User: What surface does this antibody Fv cover on its target, a bacterial KTSC domain-containing protein?

Target: MSAKEDKFKEIFFTIKEELPSASLEIEADNVSITINSNNPDPTKISMEVTDHVYRVIYWDGYAINEYYDYQNFNKALKKFRKFSEKALINIKKFGIK

Starting Fv: VH: DVQLVESGGGLVQPGGSLRLSCTVSGIPLKYVLMTWVRQAPGKGLEYIGYISFDGSTDYADSVKGRFTISKDTSKNTVYLQMNSLRAEDTAVYYCARGNILLYYLKLWGQGTLVTVSS VL: DIQMTQSPSTLSASVGDRVTITCQSSQNIDEDGYLSWYQQKPGKAPKLLIYWVDFLESGVPSRFSGSGSGTEFTLTISSLQPDDFATYYCAGFFDDYSVTFGQGTKLEIK

Computed backbone of the complex, before any changes:
Amino acid sequence: MSAKEDKFKEIFFTIKEELPSASLEIEADNVSITINSNNPDPTKISMEVTDHVYRVIYWDGYAINEYYDYQNFNKALKKFRKFSEKALINIKKFGIK
Amino acid sequence: DVQLVESGGGLVQPGGSLRLSCTVSGIPLKYVLMTWVRQAPGKGLEYIGYISFDGSTDYADSVKGRFTISKDTSKNTVYLQMNSLRAEDTAVYYCARGNILLYYLKLWGQGTLVTVSS
Amino acid sequence: DIQMTQSPSTLSASVGDRVTITCQSSQNIDEDGYLSWYQQKPGKAPKLLIYWVDFLESGVPSRFSGSGSGTEFTLTISSLQPDDFATYYCAGFFDDYSVTFGQGTKLEIK
Repeated sequence: MSAKEDKFKEIFFTIKEELPSASLEIEADNVSITINSNNPDPTKISMEVTDHVYRVIYWDGYAINEYYDYQNFNKALKKFRKFSEKALINIKKFGIK
Repeated sequence: DVQLVESGGGLVQPGGSLRLSCTVSGIPLKYVLMTWVRQAPGKGLEYIGYISFDGSTDYADSVKGRFTISKDTSKNTVYLQMNSLRAEDTAVYYCARGNILLYYLKLWGQGTLVTVSS
Repeated sequence: DIQMTQSPSTLSASVGDRVTITCQSSQNIDEDGYLSWYQQKPGKAPKLLIYWVDFLESGVPSRFSGSGSGTEFTLTISSLQPDDFATYYCAGFFDDYSVTFGQGTKLEIK
């Protein structure tokens, strides 16, 4: 778990450098990065783990809620990274929602 | 405020060794990708190598086997160990912060000059 | 190995001109990473202008633009200003964290 945590922290610190309001939460079965704002349901990228399935979720803070399921952690992590890219680009283009 | 400061450049004879440092302030080094780039006088930019968050490294073919990148997270410092130096290694050496999500090198140090000459 | 080739190597132009610099990769890079553009003035570190092929970095004037895909990418300055005389580099930043620079294009005053 600690090696996996370091991978999420690398992604988080990359986001935090661009978006200082970002926060990271790591729990046993869930990791999330939240782009905090006045929005009570802000932009969030997360990975949930249940029964050997890694669910990667992107909420854009407004209308779009996407998820994908993986049985392989490295594939899930790659998607988590891609959702993090998508979130950064969306926010840089349209601002924080 | 994130800053990168290179140091350790100087004059060295061919076949010699030199260690450069890149001190990072403003963020923990443990969780960032750091890239070395050099520029020979009057020439273009040349990628040297990187060190990632988990300590993995890779190198350009021109320096592979002679150069080693390492880090000391307690000192928030990245090192470039240069061995078997040649005249063509004469350059300004930059460290840069790689952004793994936006795919760029935005934050650069000021550079440190290495001169390999008799 | 992916190689980046810029053209021209040197470009002479006047203030107010529209200029275009081309970067070609030796193979299609669309699934391996993204192209970025850098400006460098003598004695200074490179400055990021454009990333993700066509995204303008904060604080960069809107006269700069990027375009392209696959193997061919361009940097365009719509109306050249005195501050724009510099050397320009394209770079591929890839999913394996490696970087490849073009050889550079020196933009000189005519």

Expert: It covers two helical stretches, roughly D6 to E18 and R81 to K92, mixing charged side chains with hydrophobic ones. All structures and binding effects here, however believable, are computed rather than measured. HC and LC mark the antibody's heavy and light chains, each numbered sequentially; unlabelled residues are the target's.

User: The first round tries HC N99T and HC Y103Q. HC N99 hydrogen-bonds to E18, and HC Y103 to K82 and E85. What happens?

Expert: The calculation strongly disfavors the pair and yields no reliable complex. Both replacements are polar but may lack the reach for those bonds.

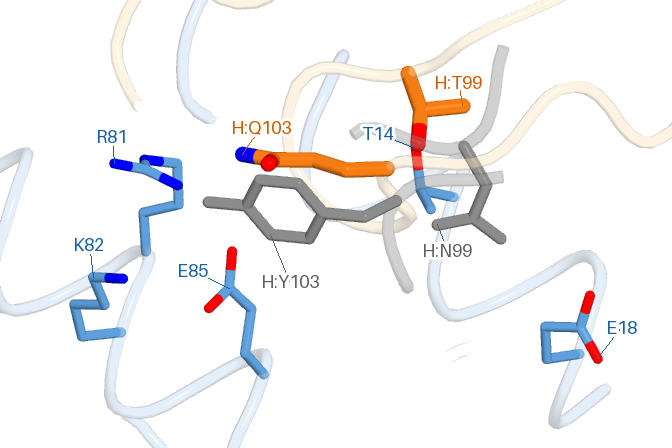
HC N99T and HC Y103Q near E18, K82 and E85, with old side chains gray, new ones orange and target residues blue. Each close-up shows one of several predicted models, with close polar atoms joined by dashes; the description keeps to bonds found in a majority of the models.

User: What about HC L101I with LC W52L? The leucine contacts T14, I15, R81, S84, E85 and L88; the tryptophan, E85 and I89.

Expert: This is predicted to be helpful and becomes the baseline. HC I101 trades I15 for I11, while LC L52 keeps only I89. The hydrophobic shapes may fit better, though neither change can be credited alone.

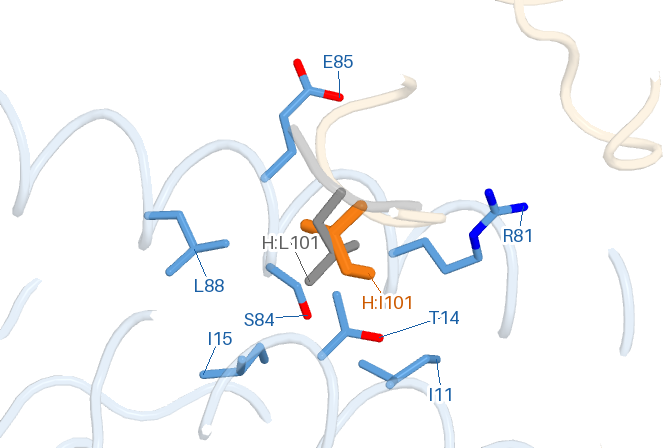
HC L101I among I11, T14, I15 and L88.

User: Next come HC L102A, at a residue lying against E18 and L88, and LC D32Y, at one with no lasting contact.

Expert: The calculation favors them, and both join the baseline. The alanine only grazes those neighbors and the tyrosine makes no stable contact, but HC R97 and HC N99 gain hydrogen bonds to the F13 and T14 backbone, respectively. Less bulk may let the loop settle closer.

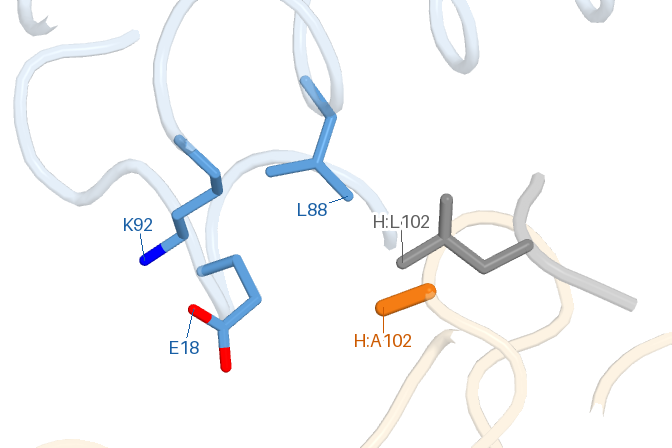
HC L102A beside E18, L88 and K92.

User: And HC I100L with LC Y34D? The isoleucine brushes T14; the tyrosine rests on E85 and hydrogen-bonds to it.

Expert: They are predicted to be very harmful, leaving no dependable pose. Aspartate could be repelled by E85, although the leucine may contribute.

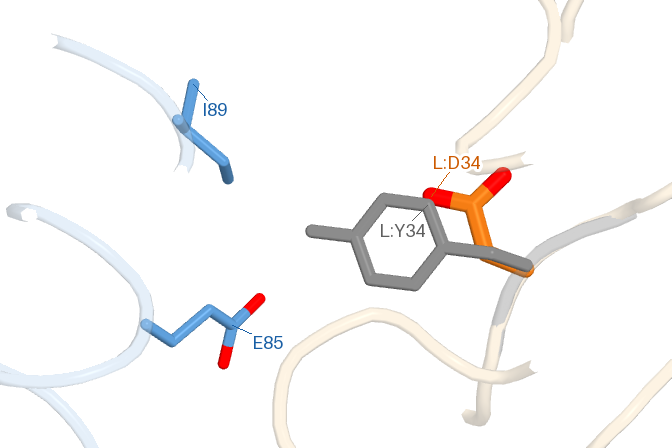
LC Y34D near E85 and I89, overlaid on the earlier design's pose.

User: Suppose HC I101A accompanies LC L52F. The isoleucine now touches T14, I15, S84, E85 and L88, while the leucine skims I89.

Expert: That is heavily disfavored, with no trustworthy placement. Alanine probably leaves a gap between the helices, and phenylalanine might crowd I89.

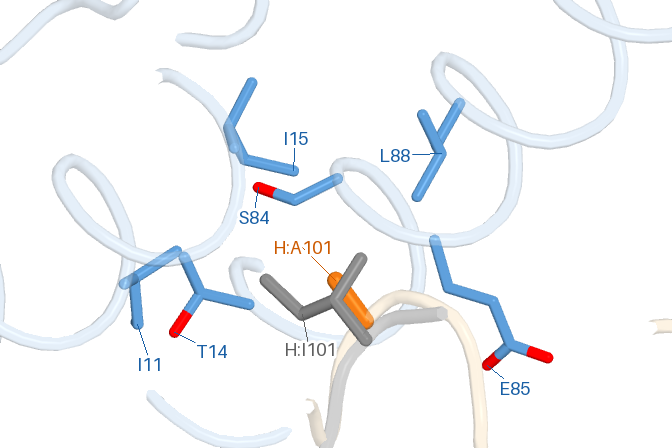
HC I101A facing T14, I15 and L88.

User: HC Y103 sits on E85, and HC Y104 on E17 and E18, hydrogen-bonding to the latter. How do HC Y103K and HC Y104K fare?

Expert: The prediction is that they are harmful. The lysines form salt bridges with E85 and E18, respectively, but HC K106 loses its own with E18, and HC R97 loses some contacts. Charge pairing apparently cannot repay those losses and the missing rings.

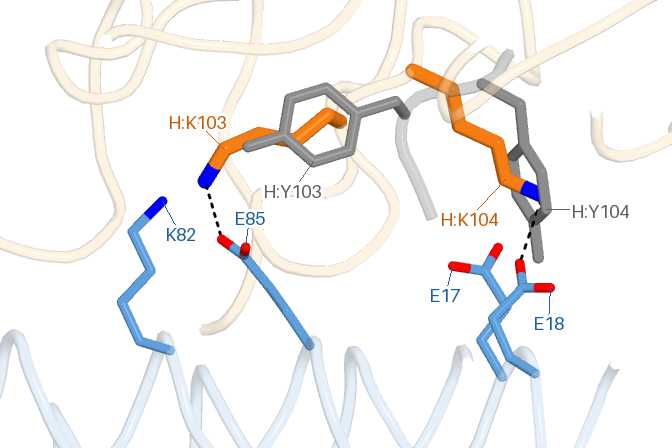
HC Y103K and HC Y104K near E17, E18 and E85.

User: What if HC K30A, removing a salt bridge to D6, joins HC Y103R at the tyrosine on E85?

Expert: The calculation strongly disfavors this and finds no convincing pose. Losing either the charge pair or the ring could be responsible.

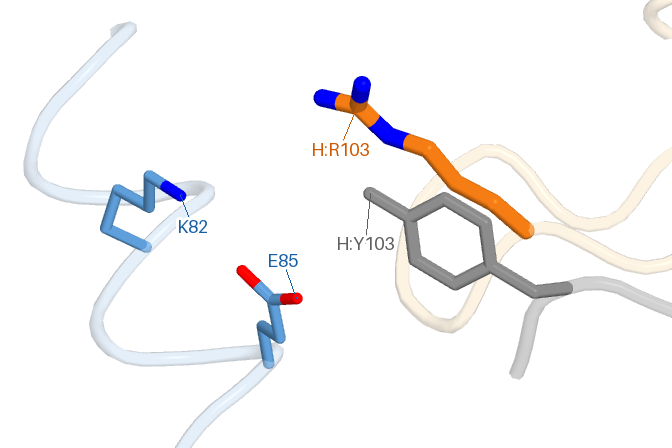
HC Y103R beside K82 and E85.

User: How about HC I100F alone, where isoleucine just brushes T14?

Expert: It is predicted to be very helpful and enters the baseline. The ring contacts E10, I11, T14 and R81. Its broad face likely fills space between the helices, where even charged residues offer nonpolar stems to lean on.

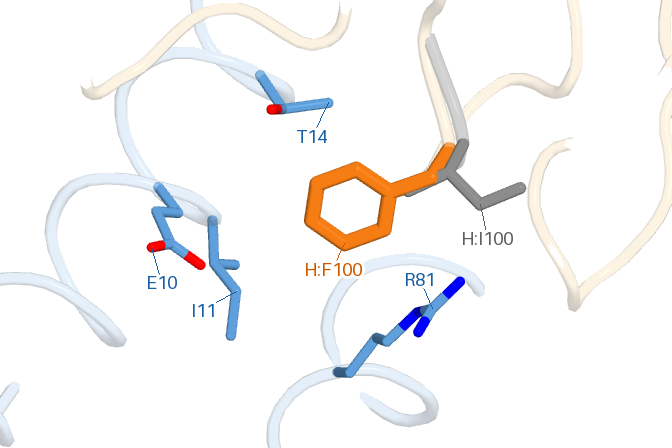
HC I100F among E10, I11, T14 and R81.

User: Then HC F100L with HC I101R, replacing that ring and the isoleucine against I15 and L88?

Expert: Together they are strongly disfavored, and the binding pose becomes uncertain. Leucine probably covers less than the ring, while arginine brings charge into hydrophobic surroundings.

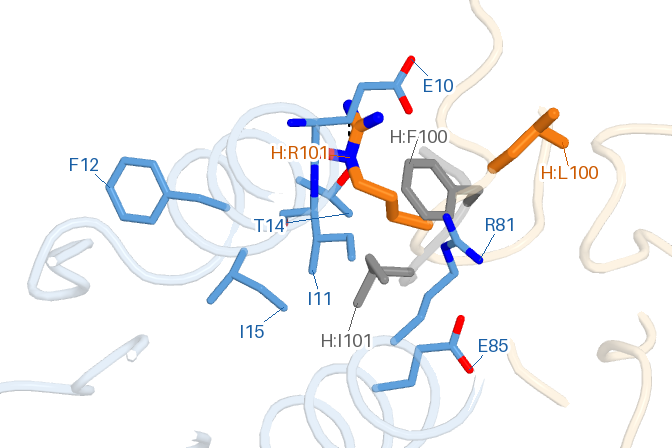
HC F100L and HC I101R near I11, T14, I15 and R81.

User: Neither HC V32 nor HC G98 touches the target consistently. What do HC V32S and HC G98L do?

Expert: They are predicted to do great harm. Neither gains a contact, yet HC R97 and HC N99 lose their hydrogen bonds to the target backbone. These positions may support the loops' shape.

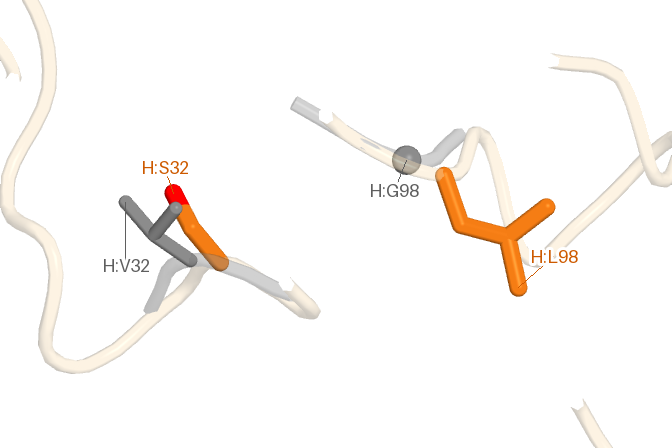
HC V32S and HC G98L, with no target residue near enough to draw.

User: Consider HC R97Q with HC Y103L. The arginine bonds to F13's backbone and pairs with E17; the tyrosine lies on E85.

Expert: The calculation disfavors them by a wide margin. Neither new residue holds a contact, and HC N99 loses its hydrogen bonds. Glutamine likely lacks the charge and reach for E17, though leucine may share the blame.

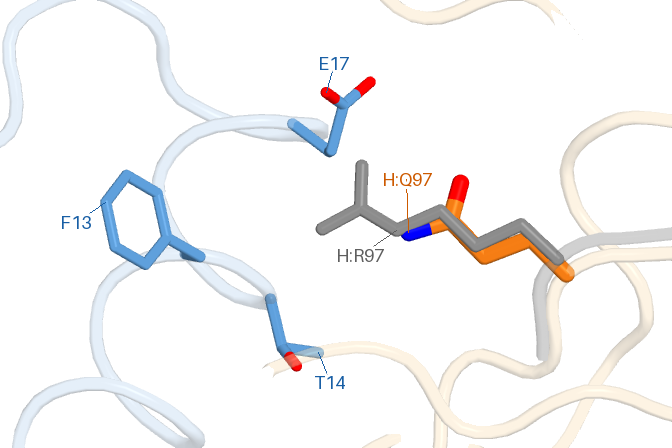
HC R97Q near F13, T14 and E17.

User: Framework residue LC Y51 touches and hydrogen-bonds to E18. What about LC Y51W?

Expert: It is predicted to be harmful. Tryptophan contacts E18, L88 and K92 but drops the hydrogen bond, suggesting that the hydroxyl matters more than added surface.

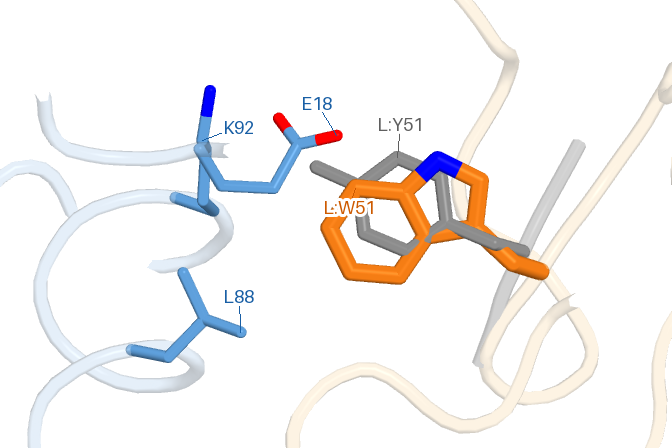
LC Y51W beside E18, L88 and K92.

User: And HC K106R, where lysine lies against E17 and forms a salt bridge with E18?

Expert: This is strongly disfavored. The bridge survives, but the E17 contact goes, and HC K30 and HC Y31 release D6. The bulkier tip may shift the antibody, though the contacts do not fully explain so large an effect.

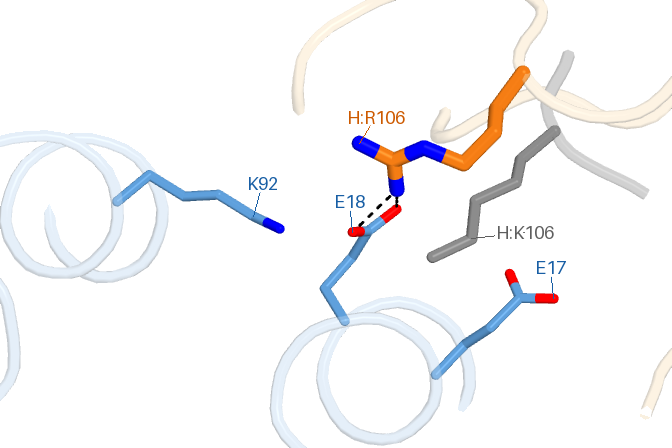
HC K106R near E17, E18 and K92.

User: LC L52 grazes L88 and I89, and LC F55 covers I89 and K92. How does LC L52W with LC F55E do?

Expert: Considerable harm is predicted. Tryptophan presses on L88 and I89, and glutamate pairs with K93, but LC Y51 loses its bond to E18. The new bridge may poorly replace aromatic cover, or tryptophan may displace its neighbors.

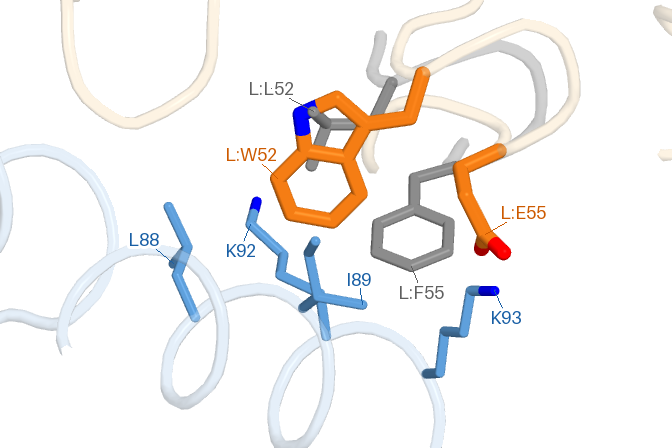
LC L52W and LC F55E near L88, I89, K92 and K93.

User: What of HC I27L and HC R97N? The isoleucine touches F13, and the arginine holds E17 and F13's backbone.

Expert: The calculation strongly disfavors the combination. Leucine loses F13 and asparagine hardly reaches E17. Like glutamine, it is probably a poor substitute for a long cation.

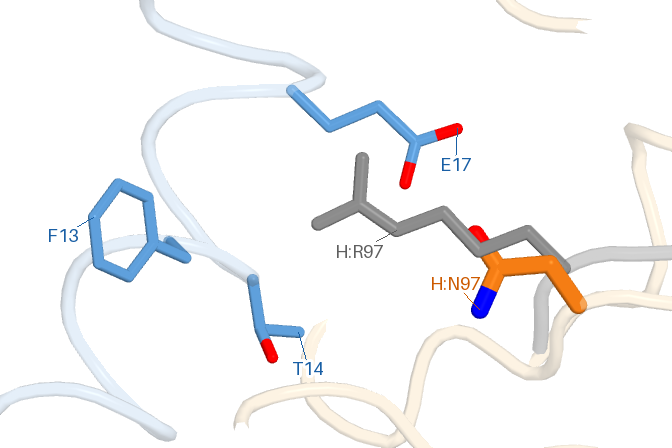
HC R97N near F13, T14 and E17.

User: Which design ranks best overall?

Expert: The one carrying HC I100F, L101I and L102A with LC D32Y and W52L. It is predicted to bind far better than the start, with a confidently modelled interface.

Final Fv: VH: DVQLVESGGGLVQPGGSLRLSCTVSGIPLKYVLMTWVRQAPGKGLEYIGYISFDGSTDYADSVKGRFTISKDTSKNTVYLQMNSLRAEDTAVYYCARGNFIAYYLKLWGQGTLVTVSS VL: DIQMTQSPSTLSASVGDRVTITCQSSQNIDEYGYLSWYQQKPGKAPKLLIYLVDFLESGVPSRFSGSGSGTEFTLTISSLQPDDFATYYCAGFFDDYSVTFGQGTKLEIK

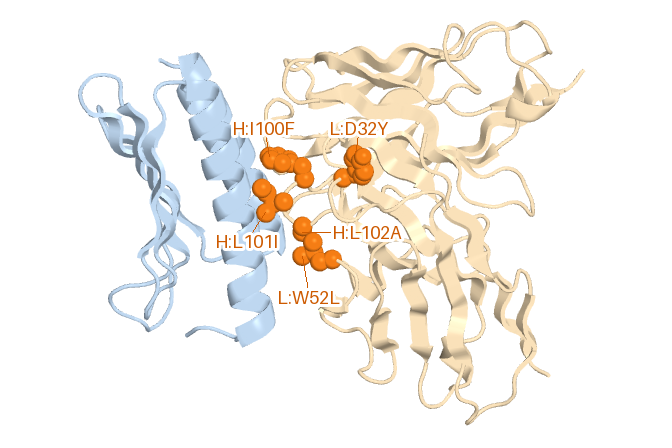
The final complex, with the target pale blue, the binder pale orange and side chains that differ from the start as orange spheres.

User: So what does this target want?

Expert: The predictions favor a hydrophobic center between the helices: phenylalanine at HC 100 against I11 and T14, and isoleucine at HC 101 against I15 and L88. Around it, they favor HC R97 and HC N99 at E17, HC K106 and the tyrosines HC Y104 and LC Y51 at E18, and HC Y103 and LC Y34 at E85. At the edges, HC K30 pairs with D6, HC I27 and HC Y31 cover F13, and LC F55 covers I89.

They argue against shrinking or charging the center, trading rings for salt bridges, and adding bulk at HC 98, LC 51 or LC 52. Most of this rests on paired changes; only HC I100F, LC Y51W and HC K106R are assessed alone.